Side-chain substitutions in a minibinder against an Enterococcus faecium protein

The target is an N-terminal phage integrase SAM-like domain-containing protein from Enterococcus faecium, modelled with this sequence: MRGGVRKRGKRWYYYFEDINDDGSRKKVEKVGGDTRPEAEAALRKVLSDIDETGQYFLGTDTRVKQYLDFWMEEYVKLNLKYNTYENYRFTIKNHINGYLGKKKLTDLSPALLQNFINAEFNRIRQKSPIL

The starting design is a 94-residue minibinder: DRRERRLFIAVAVYLMAASVILNRLENAEEVSEEGWERVYDLLMNSLEEISEDAEDPDYELTPETQREIFETMLDEFDEIMEEDEEERRRRRRQ

This is the structural model for those sequences.
Amino acid sequence: MRGGVRKRGKRWYYYFEDINDDGSRKKVEKVGGDTRPEAEAALRKVLSDIDETGQYFLGTDTRVKQYLDFWMEEYVKLNLKYNTYENYRFTIKNHINGYLGKKKLTDLSPALLQNFINAEFNRIRQKSPIL
Amino acid sequence: DRRERRLFIAVAVYLMAASVILNRLENAEEVSEEGWERVYDLLMNSLEEISEDAEDPDYELTPETQREIFETMLDEFDEIMEEDEEERRRRRRQ
Repeated sequence: MRGGVRKRGKRWYYYFEDINDDGSRKKVEKVGGDTRPEAEAALRKVLSDIDETGQYFLGTDTRVKQYLDFWMEEYVKLNLKYNTYENYRFTIKNHINGYLGKKKLTDLSPALLQNFINAEFNRIRQKSPIL
Repeated sequence: DRRERRLFIAVAVYLMAASVILNRLENAEEVSEEGWERVYDLLMNSLEEISEDAEDPDYELTPETQREIFETMLDEFDEIMEEDEEERRRRRRQ
């Protein structure tokens, strides 16, 4: 789902699509504040209260690469050593982005991941000597 | 719905951890057949567990839970590799 802010008259409003209990969509728009940053903060807070993940940009068109880049910046970069951050960036580039990175998050499934893991595991095992 | 979103995000976090594990395994010099089997089991069991957790309506997929998924998988991988190295060293000395 996506949302945004816009100015209407003297005030900034935030808007987003919410989901009713029956799965239908509804549009919500409310006053966010006197400035754009205030409305954006209000939108983030409301989306956090509605969605357990709390992540505003996680809509149906979010790609795997976009989400992993977000996770790299919000968790790995801030909490782990720089060398670890670089290693993980390299891993995403070499193993994920070519095939899975362009897929939407909504296209991921356990079955798709099983197939990906099996293919990668077998490829790696064939190249590595077993001692 | 919210369960579906949890699954997609949990699977994405799993993908990151699994890819790091696979990259480390690719760069490992010596891994026994048992070691390879244990890593495969880790990857498949973790995927099943994450899928089951995402279906649980009480399961929370917070940023902290996402980090815990990632860190737990890597910790388990490290343990497998340490035990594999110890067993290989023991066999060489005997």

The site is largely helical. The binder's first helix runs from target L105 and T106, across a hydrophobic patch at I96, L100, L113 and F116, to F121 and I124. Its second helix lies along the target from P110 to R125, and its third meets target Y67, W71, Y75 and Y88. All structures and outcomes here are computed rather than measured, with each effect drawn from a comparison of predicted interfaces.

The first trial introduces L22N and L25W, and the variant is predicted to bind more weakly than the starting design. In the binder's first helix, L22 rests against target F121 and I124, whereas asparagine retains only I124. Tryptophan at 25 keeps target F121 and adds I124. A polar amide on this nonpolar surface is a plausible cost, although the bulky tryptophan may contribute.

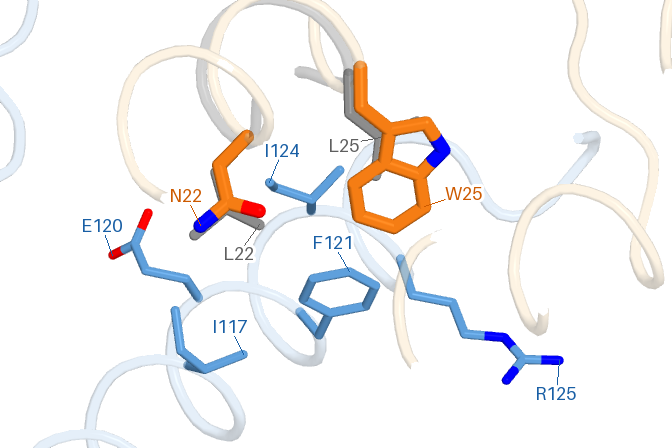
L22N and L25W, with old side chains in gray, new ones in orange, and target residues including F121 and I124 in blue. These views use one predicted model apiece and draw its polar contacts as dashes; the discussion ignores those that don't recur across predictions.

The predicted effect of I9L with N23L is, in a word, neutral. Leucine at 9 meets target T53, L58 and Y67 just as its isomer does. Position 23 gives up a hydrogen bond to target H95 for packing against T91, perhaps an even exchange.

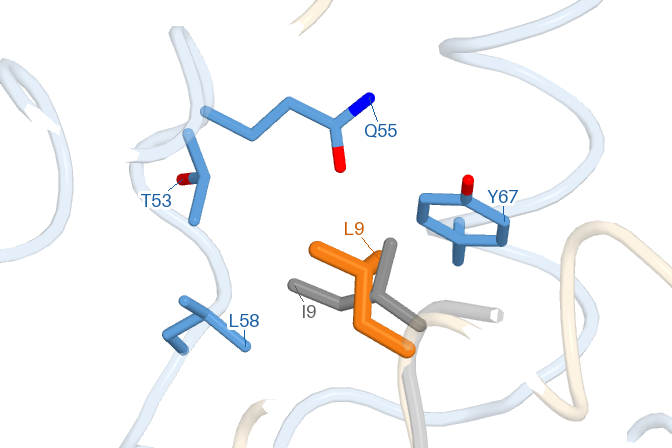
I9L beside target T53, L58 and Y67.

Applied to the starting design, L7W and F8Y are predicted to be neutral for binding. Tryptophan keeps the leucine's contact with target P110, reaches S109 and L113, and donates a hydrogen bond to the L108 backbone. Tyrosine, like phenylalanine, lies against target L105 and T106. Binder Y14 and L47 lose some packing, which may offset the gains.

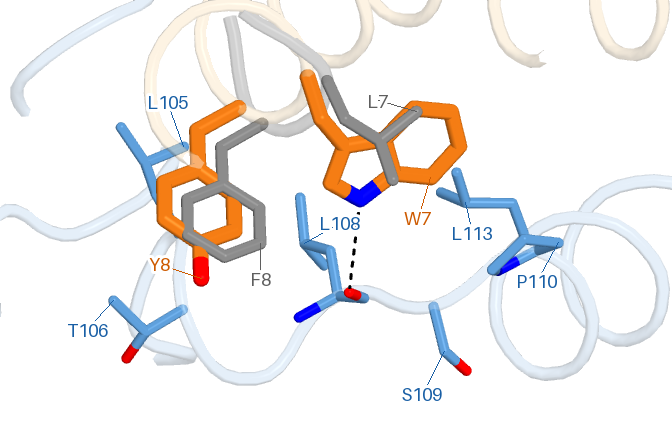
L7W and F8Y with target L105, T106, L108, S109, P110 and L113.

Pairing R5E with F8Y leaves predicted binding on par with the starting design. Binder R5 only grazes target M1 and D51, and glutamate finds no lasting partner, so the charge reversal probably has little to disturb. The ring at 8 again stays on target L105 and T106.

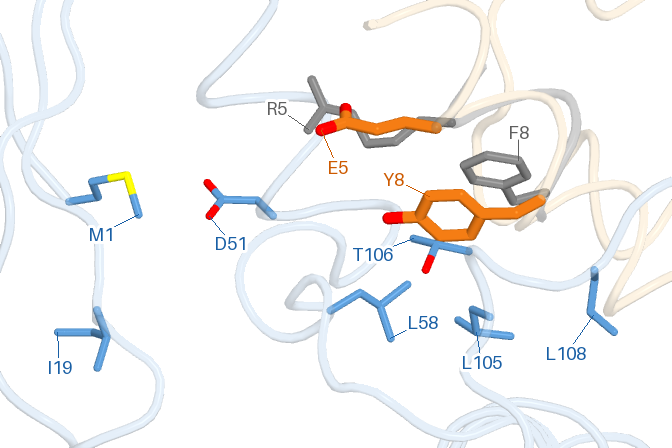
R5E and F8Y with target residues including M1, D51, L105 and T106.

The V11L and Y14W variant is predicted to bind more strongly than the starting design. Leucine adds target S109 to the valine's contacts with L108 and L113, while tryptophan presents a larger ring to the tyrosine's partners, target L113 and I117. Binder L22 also gains target F116 and E120. Fuller packing may explain the result, but neither substitution can be credited alone. Both are carried forward.

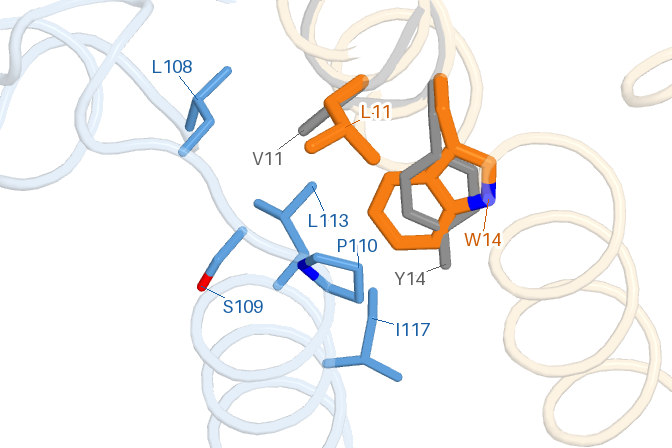
V11L and Y14W near target L108, S109, L113 and I117.

For F8A, S19G and E55A together, the prediction is best summarized as better. Alanine at 8 still reaches target L105 and T106 without a ring. Glycine at 19 only brushes target I96, where serine had packed, and position 55 in the second helix has no stable contact either way. Binder E26 gains a hydrogen bond to target H95. Smaller side chains may let the first helix settle more comfortably, and this variant becomes the best design so far.

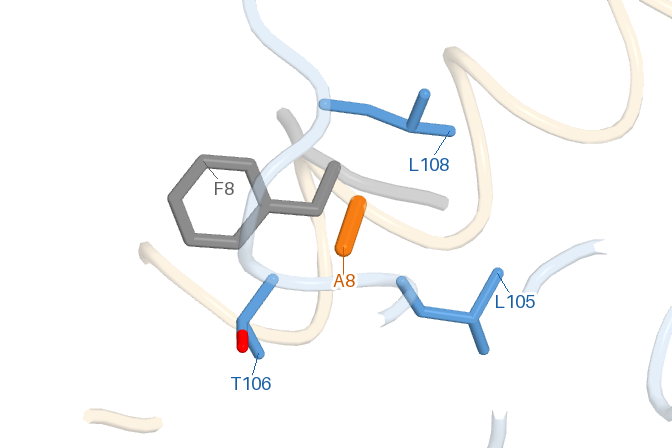
F8A beside target L105, T106 and L108.

In this new background, D1S, W14Y and L61V are predicted to be neutral for binding. Loop positions 1 and 61 have little or no contact with the target before or after. The restored tyrosine covers target L113 and I117 as tryptophan does, suggesting that either ring serves at 14.

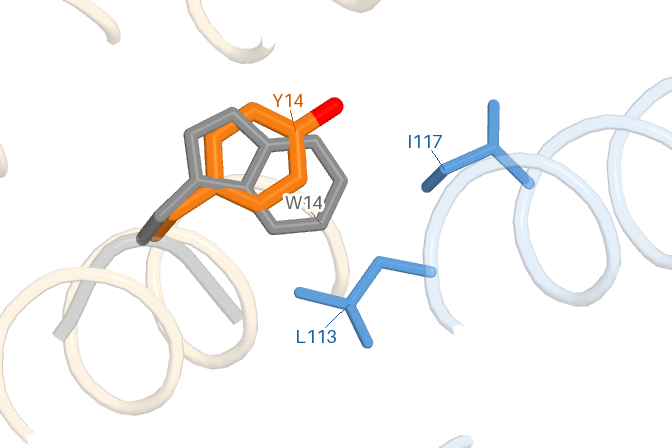
W14Y with target L113 and I117.

The next trial, A8Q with V20L, gives a poorer predicted binder than the best design so far. Position 8 remains on target L105 and T106, and position 20 on target Y88, so the contacts do not explain the decline. Both side chains grow, which makes crowding one possibility.

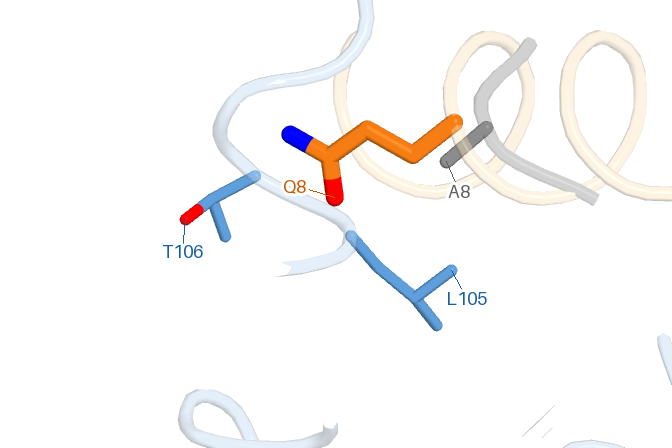
A8Q beside target L105 and T106.

The R5E and L61V variant is predicted to bind no differently from the best design so far. Position 5 trades glancing contacts with target I50 and G59 for one with F57, and position 61 loses its faint contact with target E52 and T53. Both positions appear peripheral.

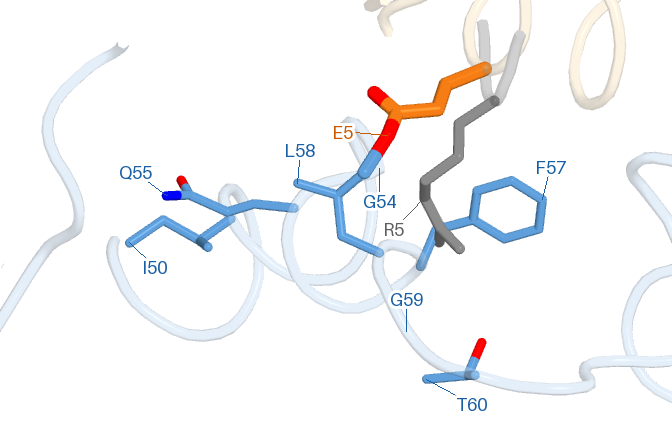
R5E with target residues including I50, F57 and G59.

Taken together, A8Y, V20Y and F70L have a predicted outcome that is, in a word, worse. The tyrosines keep their predecessors' partners, target L105 and T106 at position 8 and target Y88 at position 20. In the third helix, leucine at 70 holds target Y75 and Y88 but loses W71. Either the lost aromatic packing or the added bulk could be responsible.

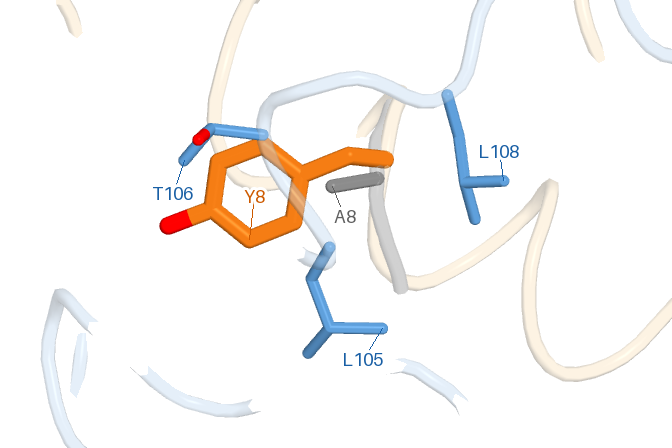
A8Y near target L105, T106 and L108.

Applied to the best design so far, G19F, Y40G and F70L are predicted to be detrimental to binding. Phenylalanine at 19 packs broadly where glycine hardly reaches, including on target H95, I96 and F116. However, removing the side chain of binder Y40 costs a hydrogen bond to target N118 and packing on I117 and F121, while leucine at 70 merely grazes target W71. These losses may outweigh the new contacts, or the ring at 19 may itself push the helix away.

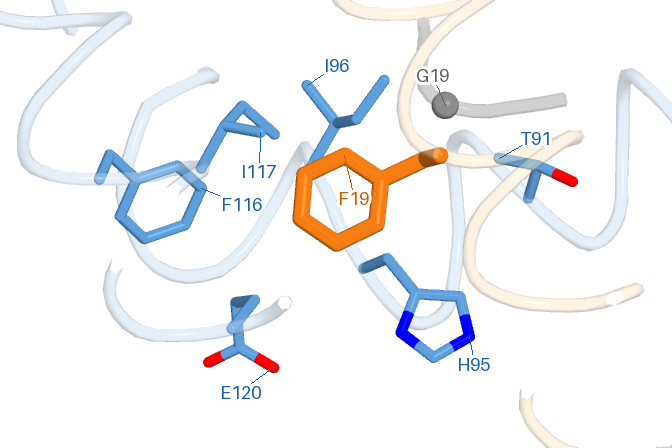
G19F among target T91, H95, I96, F116, I117 and E120.

With R6K and R24F, binding is expected to be on par with the best design so far. These first-helix arginines only skim target E52 and Y88, respectively, and neither replacement makes a sustained contact, so little seems to be at stake.

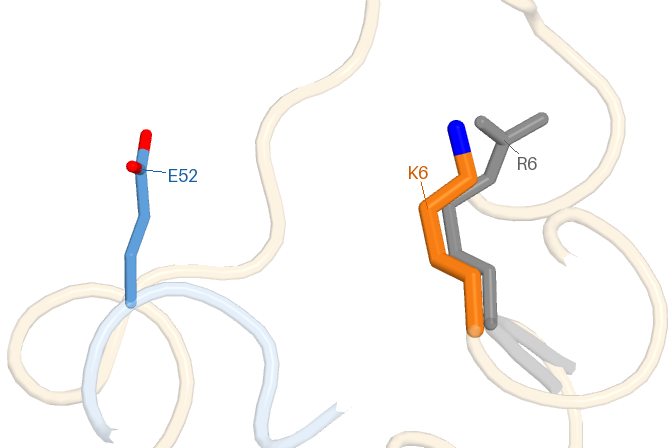
R6K with target E52.

The L15E, R67E and F70R variant is a weaker predicted binder than the best design so far. Binder L15 sits among target I96, L100, L113 and F116, of which glutamate retains only I96. Position 67 moves from target Y75 to L80, and arginine at 70 keeps target W71 but loses Y75 and Y88. Placing a charge in a hydrophobic patch is probably costly, though the third-helix losses may matter too.

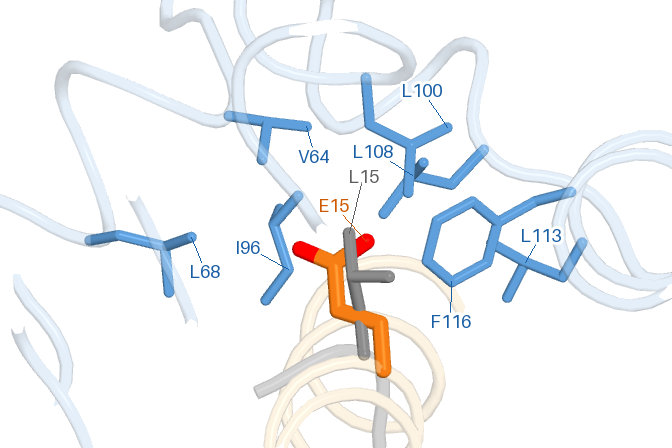
L15E with target residues including I96, L100, L113 and F116.

For D1L, M44L and E60Q, the one-word prediction is neutral. Leucine at 44 preserves the methionine's packing on target Q114 and I117. The previously unengaged positions 1 and 60 reach target K30 and E52, respectively, but these loop contacts apparently add little.

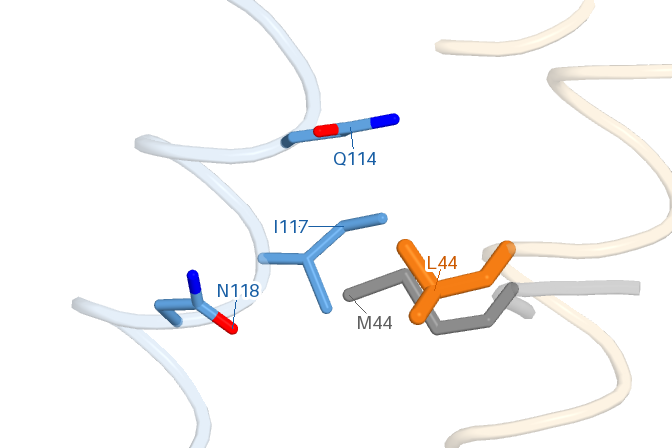
M44L beside target Q114, I117 and N118.

Introducing L11K and L47I is predicted to be neutral for binding. Lysine loses target S109 but keeps L108 and L113, presumably through its aliphatic stem, and its hydrogen bond to the target L108 backbone may help accommodate the charge. Isoleucine at 47 retains target P110, L113 and Q114.

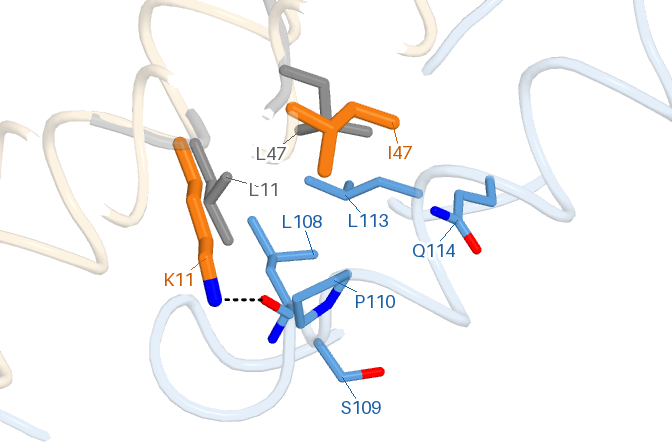
L11K and L47I with target L108, S109, P110, L113 and Q114.

Combining I9T, L15M and E60R yields a poorer predicted binder than the best design so far. Threonine at 9 keeps target Y67 but loses T53. Methionine at 15 retains target I96 and L100 while exchanging L113 and F116 for V64 and L68. Position 60, previously free, scarcely reaches target E52. Leucine's branched shape may fit better at 15, though the smaller, more polar residue at 9 could also account for the loss.

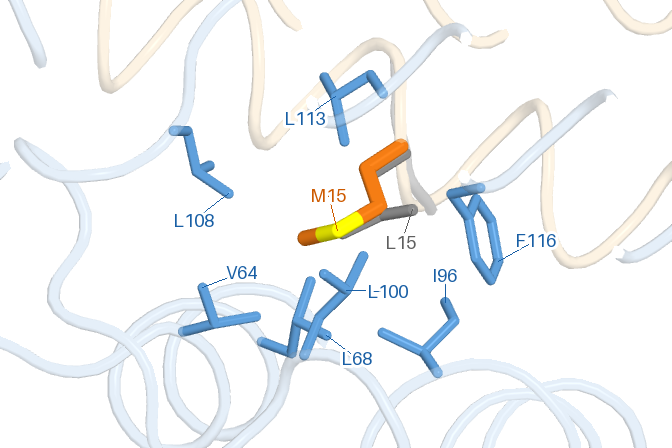
L15M among target V64, L68, I96, L100, L113 and F116.

The best design overall comes from the sixth trial and carries F8A, V11L, Y14W, S19G and E55A. Its interface is modelled with confidence, and it is predicted to bind far better than the starting design. Its sequence is: DRRERRLAIALAVWLMAAGVILNRLENAEEVSEEGWERVYDLLMNSLEEISEDAADPDYELTPETQREIFETMLDEFDEIMEEDEEERRRRRRQ

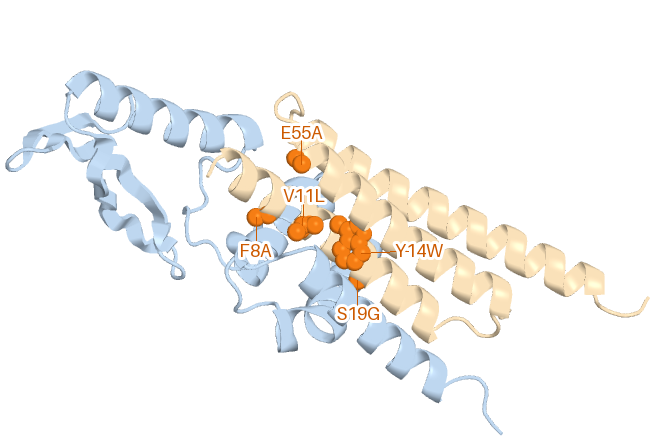
The whole final complex, with the target in pale blue, the binder in pale orange, and side chains that differ from the start as orange spheres.

Against this target, the predictions favor a first helix with a nonpolar face, placing binder L15 in the patch around target I96 and F116, and binder L22 against target F121 and I124. Binder L11 and W14 are favored as a pair near target L113, although lysine at 11 and tyrosine at 14 are each tolerated. Small residues appear preferable at binder positions 8, 19 and 20. On the other helices, the favored design keeps binder Y40 against target I117, N118 and F121, and binder F70 among target W71, Y75 and Y88. It also retains polar links that no trial substitutes, including salt bridges from binder E26 to target R123 and K127.

Because every trial combines substitutions, these preferences remain inferences. With that caution, the predictions favor avoiding charge at binder position 15, polar replacements at 9 and 22, added bulk at 8, 19 and 20, and loss of the rings at 40 and 70, and they suggest little gain from altering peripheral positions.